# Mutations in a minibinder against a DnaJ-related protein

The target is a DnaJ-related protein from Idiomarinaceae.

Target sequence: MNEDIEILTQILAENLDTQHHWTEHELIASLQGPPYEFFDKEALRDPLTLFQTHFLLFHCLYKLRERWRKEKKYELFIHTLNIECQPWQRGVSALTEKDALAEYYLDLNQLGSTSGADVESMLDDFWRRMGHSSSKVETSMPVNDAWQIMEVEPPASQAFIKKQYRKLVHKYHPDKGGSVAKMQKIQKAYHSVIEAIKEE

Starting binder: PSKKEREEIQVKLKHKLIVEYQLLELLLQILAKNHTPEAEEVKEEIRDLMDYIDDLLDEENVSQSQVDDVMEDVTDLYYMVRDVD

Folding the sequences together gives this model.
Amino acid sequence: MNEDIEILTQILAENLDTQHHWTEHELIASLQGPPYEFFDKEALRDPLTLFQTHFLLFHCLYKLRERWRKEKKYELFIHTLNIECQPWQRGVSALTEKDALAEYYLDLNQLGSTSGADVESMLDDFWRRMGHSSSKVETSMPVNDAWQIMEVEPPASQAFIKKQYRKLVHKYHPDKGGSVAKMQKIQKAYHSVIEAIKEE
Amino acid sequence: PSKKEREEIQVKLKHKLIVEYQLLELLLQILAKNHTPEAEEVKEEIRDLMDYIDDLLDEENVSQSQVDDVMEDVTDLYYMVRDVD
């Protein structure tokens, strides 16, 4: 659970820069597609999942804003219509001291108050749905090769495989010396092992 | 409840209204490139609810039932967005 939040926060850190401005919807769409496929393609097609996606994205954005303030790297402006980085400027940080929405989004218990369910269970269910709603569009990789590429020894839980996939995608991001070909291989391997587990 | 507790409840209720407003903004973004008459009607209803939320945020006090009713309306609008998108 906390690993998924940290992984998303790091993915955001790699994709947000001073050159690009995002709407929330554009950013979600970017995260639904390759290479990350972090949010399920159907994340916004259900009211509960739409709220959870929005909340968890904003949770991670506010965490990243705090991280970058400590590092004095960027000031992150967070609005549904405009998510943007600006270079760090001393006076700007002082102006956000009374940001009550940051307090709301940093509190994961707000997810539980929406549904009445235990927050841990909701996060587990959410992350499970986000990792496994892929279409069965062609997995050509032999499953034994897929396990080796995933660096996972079978048998392994779906949750463990999903967690490992996100670590590999993060590690081999093009900005860290990875390649598009390596990333595509990891994606094919992931879908192959997930399909194999569903047959068991 | 004390005066301080009532003020804290009001702050929390108004934060929920702001979040509901933000969800409506996301719904507008989902429909941003859909210019059919059906989608434009849904966008107008979304904007009307956003205006109502602005009015509620200007009130000294809002009730939990008002916040819950807005969330129900957001949910209804969500299904209308899905139907036209």
């Amino acid at each position: 659970m906390n690993e998924d939040i940290e992984i998303l926060t790091q993915i955001l850190a790699e994709n947000l820069d001073t050159q690009h401005h995002w709407t929330e919807h554009e950013l979600i769409a970017s995260l639904q597609g390759p290479p990350y496929e972090f949010f399920d393609k159907e994340a916004l097609r259900d009211p509960l999942t739409l709220f959870q996606t929005h909340f968890l994205l904003f949770h991670c954005l506010y965490k990243l804003r705090e991280r970058w303030r400590k590092e004095k790297k960027y000031e992150l402006f967070i609005h549904t219509l405009n998510i943007e980085c600006q270079p760090w400027q001393r006076g700007v940080s002082a102006l956000t001291e009374k940001d009550a929405l940051a307090e709301y989004y940093l509190d994961l218990n707000q997810l539980g108050s929406t549904s009445g369910a235990d927050v841990e269970s909701m996060l587990d269910d959410f992350w499970r749905r986000m990792g496994h709603s892929s279409s069965k569009v062609e997995t050509s990789m032999p499953v034994n090769d897929a396990w080796q590429i995933m660096e996972v020894e079978p048998p392994a839980s779906q949750a463990f495989i999903k967690k490992q996939y996100r670590k590999l995608v993060h590690k081999y991001h093009p900005d860290k010396g990875g390649s598009v070909a390596k990333m595509q291989k990891i994606q094919k391997a992931y879908h192959s092992v997930i399909e194999a587990i569903k047959e068991e | 409840p004390s005066k301080k507790e009532r003020e804290e409840i009001q702050v929390k209720l108004k934060h929920k209204l702001i979040v509901e407003y933000q969800l409506l903004e996301l719904l507008l973004q989902i429909l941003a490139k859909n210019h059919t008459p059906e989608a434009e009607e849904v966008k107008e209803e979304i904007r009307d609810l956003m205006d109502y939320i602005d009015d509620l945020l200007d009130e000294e006090n809002v009730s939990q039932s008002q916040v819950d009713d807005v969330m129900e309306d957001v949910t209804d609008l969500y299904y209308m967005v899905r139907d036209v998108d």

Every structure and outcome here is a computer prediction, with nothing measured in a lab.

## V19->R

What happens with V19->R, in the binder's first helix?

Result: Predicted binding is greatly reduced, and the starting design remains the baseline. Valine rests against target Y104. Arginine reaches target F51 as well, but the binder shifts, and its Q22 and Q29 lose contacts with target T80 and E24 respectively. A long, charged side chain probably suits this aromatic patch poorly.

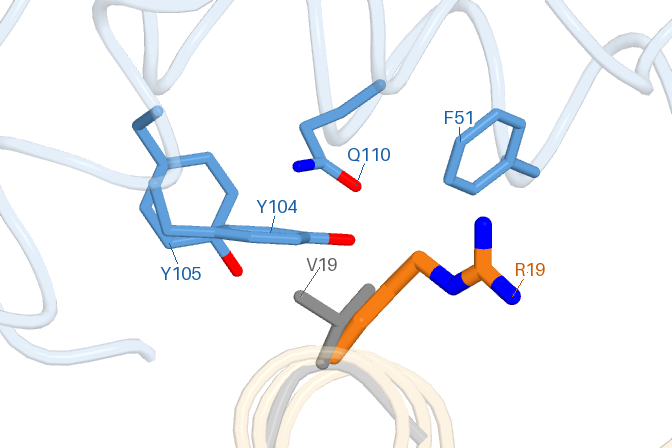
V19->R near target F51 and Y104, with the old binder laid onto the new pose, the old side chain gray, the new one orange and target residues blue. Dashes in these pictures mark polar contacts in a single prediction; a bond that most other predictions lack is treated as absent in the text.

## L26->E

How does the first-helix mutation L26->E fare?

Result: This design comes out far behind in the prediction. Leucine sits among target E24, H25, I28 and L50. With glutamate the binder docks differently, hydrogen bonding to target T23 and the backbone of E24 and H25. Those bonds apparently cannot offset lost hydrophobic packing and a negative charge beside target E24.

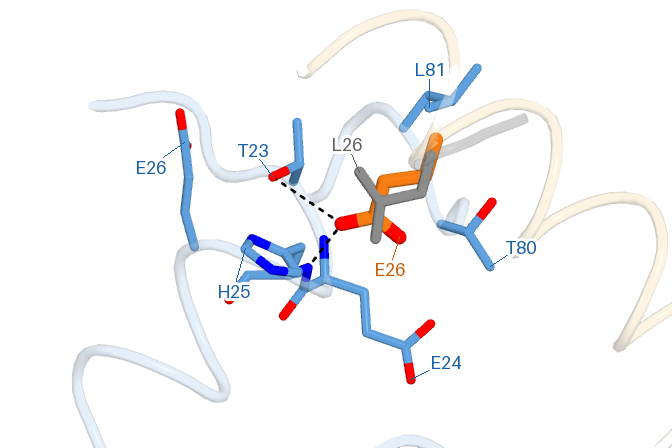
L26->E near target T23, E24 and H25, with the old binder laid onto the new pose.

## L26->N and R82->L

What if L26->N is paired with R82->L in the third helix?

Result: The pair is predicted to impair binding severely. The binder cannot be placed reliably, so its new contacts are unknown. Polar asparagine may fit leucine's site badly, and L82 cannot keep arginine's side-chain hydrogen bond to the backbone of target R45. Either could be responsible.

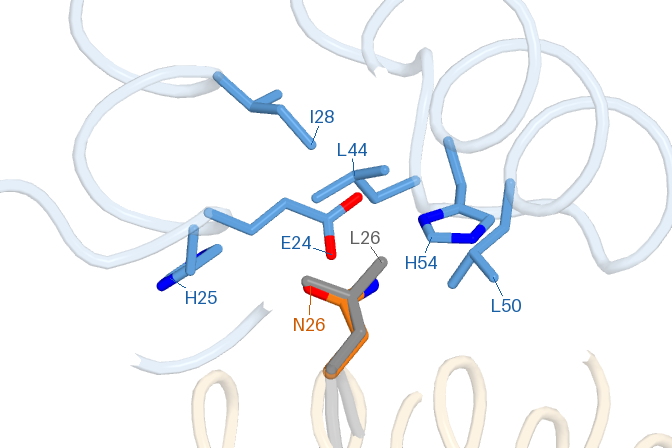
L26->N overlaid on the baseline pose, near target H25, I28 and L50.

## L26->A and Y79->F

What comes of L26->A together with third-helix Y79->F?

Result: By the model, the design is much less likely to bind, and its position is uncertain. Alanine is probably too short to reach target I28 and L50, while phenylalanine keeps the ring that lies against target P47. That casts suspicion on position 26, though the effects are not separated.

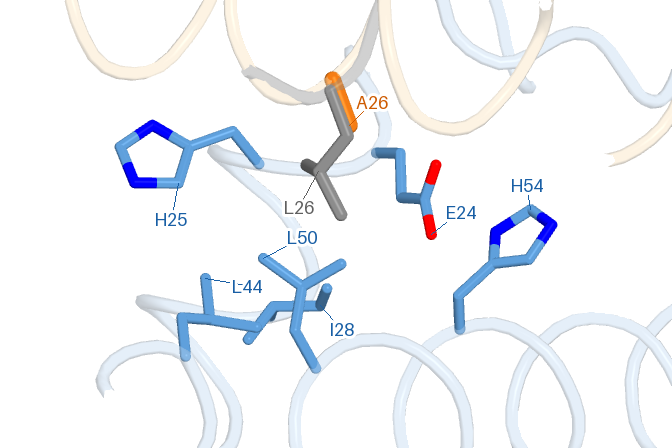
L26->A overlaid on the baseline pose, near target E24, I28 and L50.

## L23->G

What does L23->G do in the first helix?

Result: The predicted effect is strongly negative. Leucine presses against target F51 and H54, whereas glycine makes no lasting contact. The binder shifts, and its Y78 loses hydrogen bonds to the backbone of target L44 and R45. Besides removing packing, flexible glycine may weaken the helix.

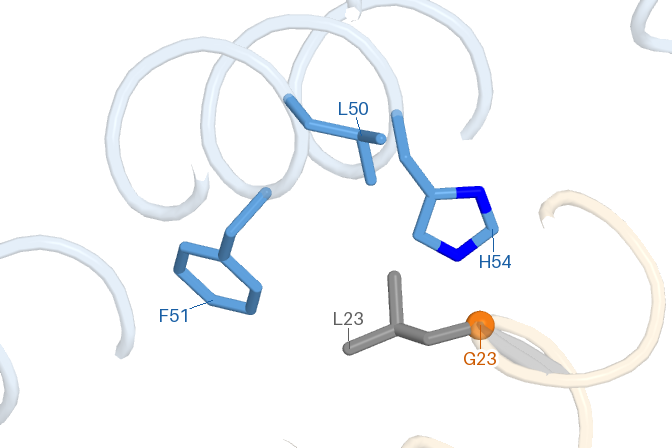
L23->G beside target L50, F51 and H54.

## L26->F

How does an aromatic ring, through L26->F, compare with leucine?

Result: Predicted binding is sharply reduced. Phenylalanine keeps all of leucine's partners and adds target L44, but the binder moves and its Q29 loses a hydrogen bond to the backbone of target E24. Shape seems to matter here as well as hydrophobicity.

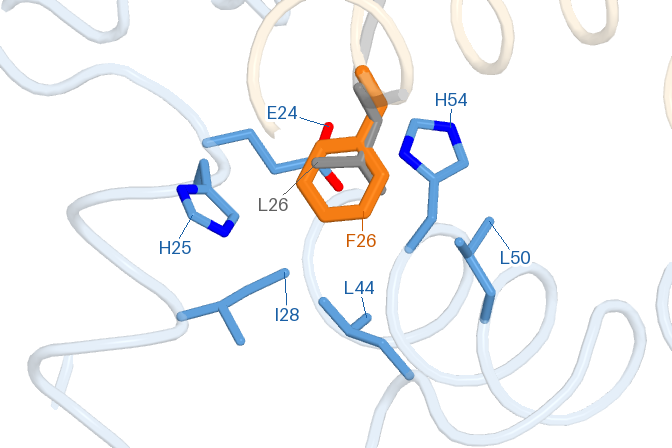
L26->F among target E24, H25, I28, L44 and L50.

## E25->I and Q29->I

What follows from E25->I and Q29->I, a turn apart on the first helix?

Result: The design falls far behind in the prediction, with no dependable placement. In the baseline, binder E25 hydrogen bonds to target T80, and binder Q29 to the backbone of target E24, H25 and T80. Isoleucine side chains cannot form such bonds, which plausibly explains the combined loss.

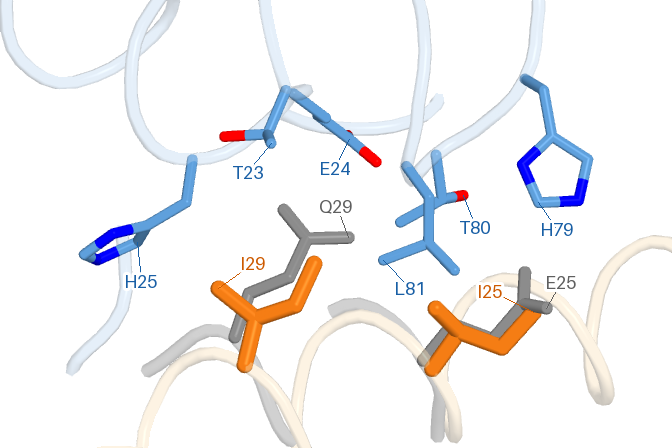
E25->I and Q29->I near target E24, H25, T80 and L81.

## I18->V and L23->W

How do the first-helix mutations I18->V and L23->W fare together?

Result: They make binding much less likely, by the model, which settles on no clear arrangement. Valine shortens a side chain that meets target L101, and tryptophan may crowd target F51 and H54. Neither mutation can be singled out.

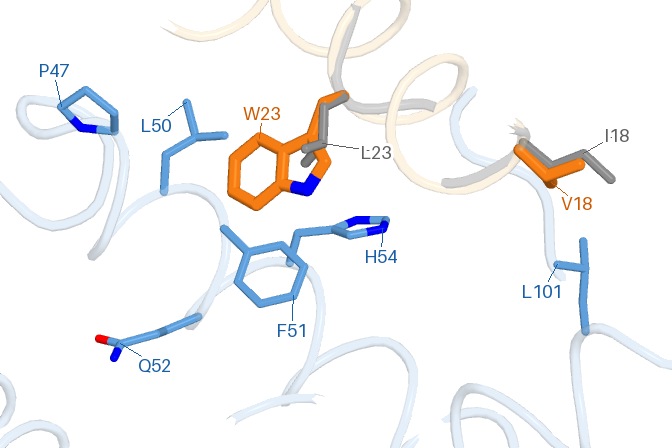
I18->V and L23->W overlaid on the baseline pose, near target F51, H54 and L101.

## Q22->I and I30->Y

What about Q22->I with I30->Y, also in the first helix?

Result: The predicted effect is heavily negative, and no trustworthy complex emerges. Binder Q22 touches target T80 and hydrogen bonds to Y105, a bond isoleucine cannot make. Tyrosine adds bulk where binder I30 meets target H25 and L44. This design alone cannot separate the two.

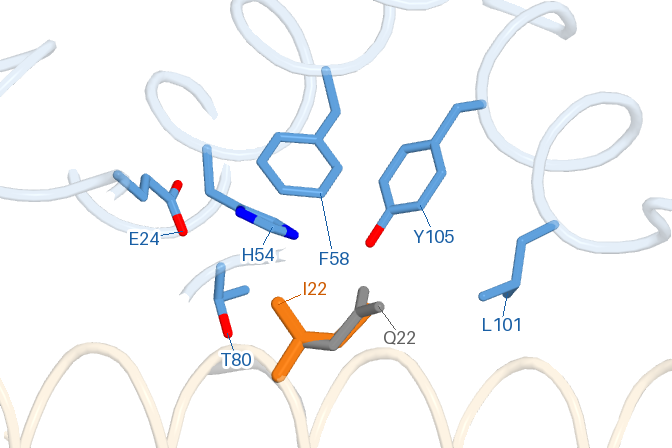
Q22->I overlaid on the baseline pose, near target T80 and Y105.

## T75->K and Y78->W

What happens when the third helix takes T75->K and Y78->W?

Result: Predicted binding is improved, and both mutations enter the baseline. Tyrosine hydrogen bonds to the backbone of target loop residues L44, R45 and D46. In a shifted pose, tryptophan lies against those residues and keeps contact with target P47 and L50. Lysine only grazes target P47, where threonine has no stable contact. The broader ring may cover the loop better, but neither mutation is tested alone.

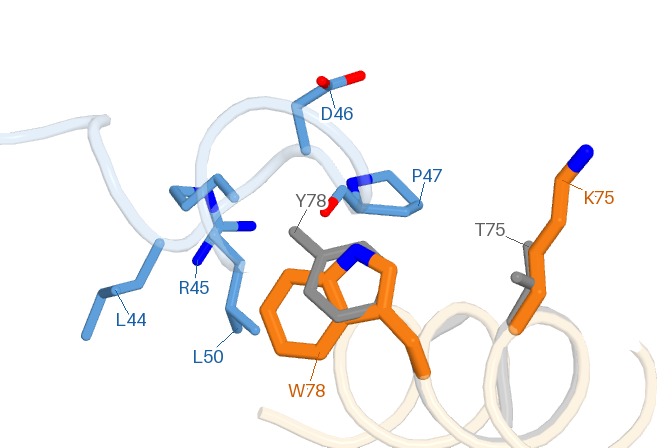
T75->K and Y78->W beside target L44, R45, D46, P47 and L50.

## D85->T

What is the effect of D85->T, at the binder's C-terminus?

Result: Predicted binding is essentially unchanged, so the baseline keeps aspartate. Both side chains merely brush target R45, suggesting that this position contributes little.

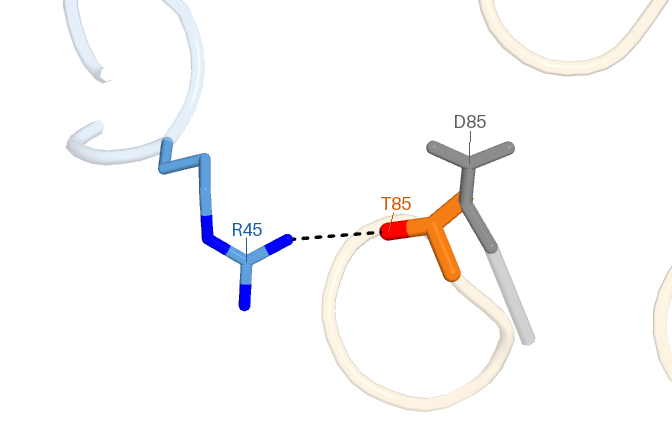
D85->T beside target R45.

## L23->T and E25->Y

How does a design with L23->T and E25->Y compare?

Result: It comes out far behind in the prediction and cannot be positioned with confidence. Threonine offers less hydrophobic surface than the leucine against target H54. Tyrosine replaces a glutamate that hydrogen bonds to target T80 and touches L81. Either change, or both, could matter.

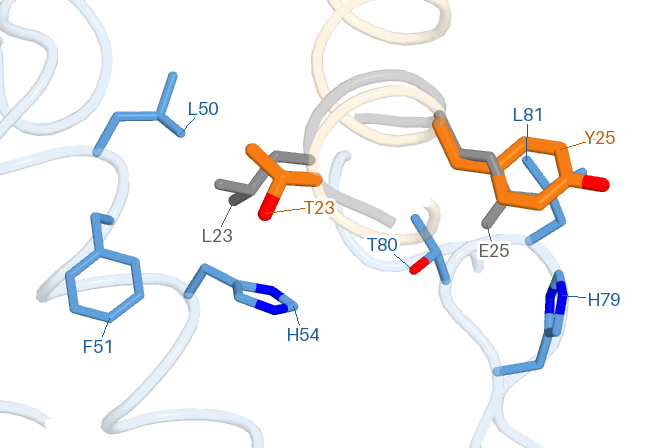
L23->T and E25->Y near target H54, T80 and L81.

## L23->Y

What does L23->Y do on its own?

Result: It is predicted to impair binding greatly. Leucine contacts target H54, while tyrosine lies against L50 and F51 instead, and binder I30 loses touch with target H25. The larger ring probably cannot sit where leucine does.

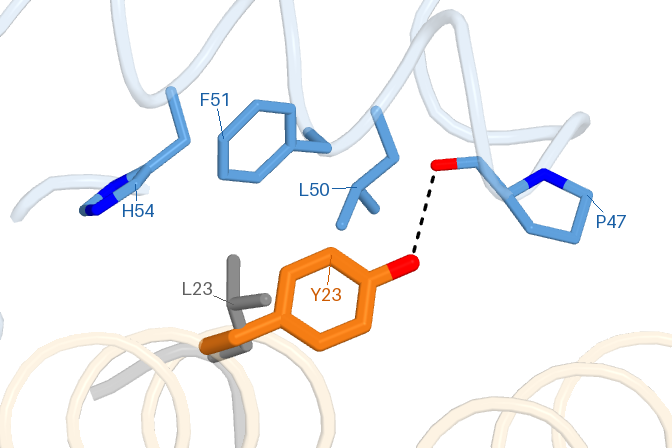
L23->Y near target L50, F51 and H54.

## H15->T

What about H15->T, earlier in the first helix?

Result: This design comes out ahead in the prediction and becomes the baseline. Histidine touches target A100 and L101 and hydrogen bonds to the A100 backbone. Threonine gives up that bond but keeps both neighbours and adds target Y104, while binder W78 loses its packing against target L44. A compact side chain may nestle better against this target helix.

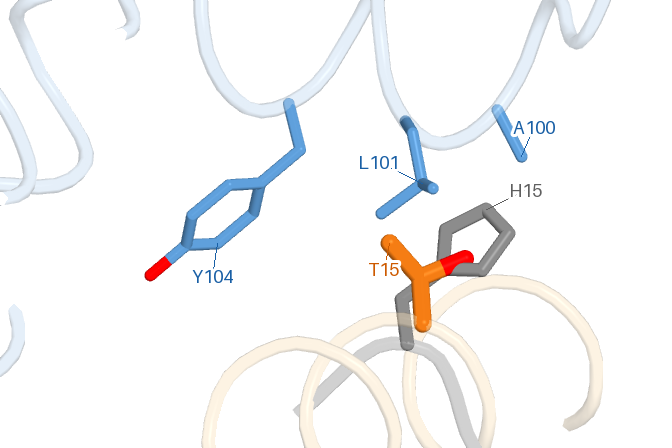
H15->T beside target A100, L101 and Y104.

## I30->Y

How does I30->Y fare alone?

Result: The predicted effect is about neutral, and isoleucine stays. Tyrosine keeps the contact with target L44 and adds H25, to no evident benefit. This tolerance points to Q22->I as the likelier problem in the earlier pair, although the baseline has since changed.

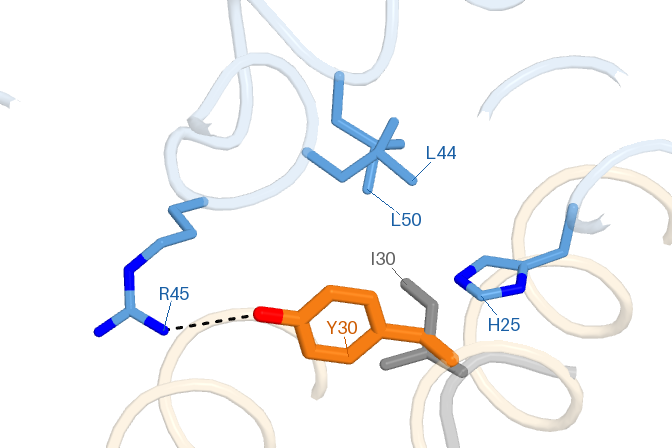
I30->Y beside target H25 and L44.

## L23->R and L26->Y

What happens with L23->R and L26->Y combined?

Result: The design is far less likely to bind, by the model, and is not carried forward. Arginine keeps target F51 but loses H54, while tyrosine adds target I28 to leucine's contacts. Binder Q22 switches its hydrogen bond from target Y105 to T80, and binder E25 loses its bond to T80. New bonds from binder W78 and R82 to the backbone of target R45 apparently do not compensate.

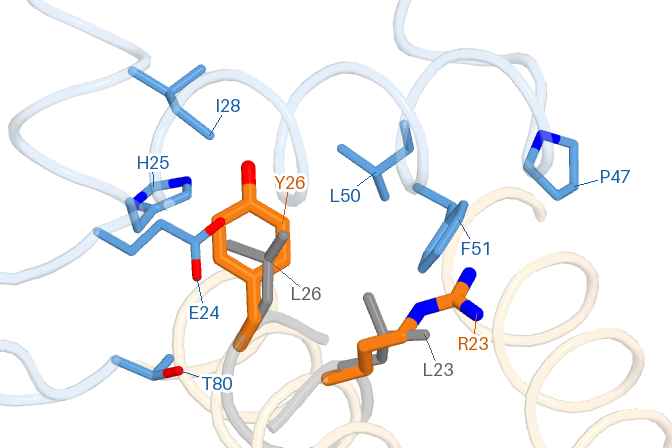
L23->R and L26->Y near target H25, I28, L50 and F51.

## What the target wants from a binder

The best design overall carries H15->T, T75->K and Y78->W, and its predicted binding is greatly improved over the start.

Final binder: PSKKEREEIQVKLKTKLIVEYQLLELLLQILAKNHTPEAEEVKEEIRDLMDYIDDLLDEENVSQSQVDDVMEDVKDLWYMVRDVD

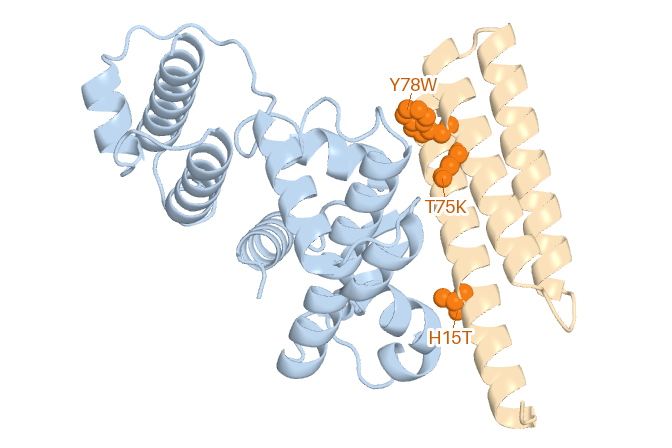
The final complex, with the target pale blue, the binder pale orange and side chains that differ from the start as orange spheres.

The predictions favor leucine at binder positions 23 and 26, facing target F51 and H54, and target E24, H25 and L50, respectively. Every design replacing either falls far behind, whether the substitute is smaller, polar, charged or aromatic, although several also carry a second mutation.

On the same helix, they favor compact, uncharged T15, I18 and V19 against the target helix bearing A100, L101, Y104 and Y105. Arginine at 19 is best avoided. Binder Q22, E25 and Q29 supply hydrogen bonds to target Y105, T80, T23 and H25, and paired mutations suggest keeping these side chains.

On the third helix, the predictions favor W78, tested only alongside K75, against the target loop from L44 to P47, with binder Y79 and R82 touching the same loop. Binder positions 30 and 85 tolerate the substitutions tried. Extra contacts alone do not improve predicted binding, especially when added bulk disturbs neighbouring hydrogen bonds.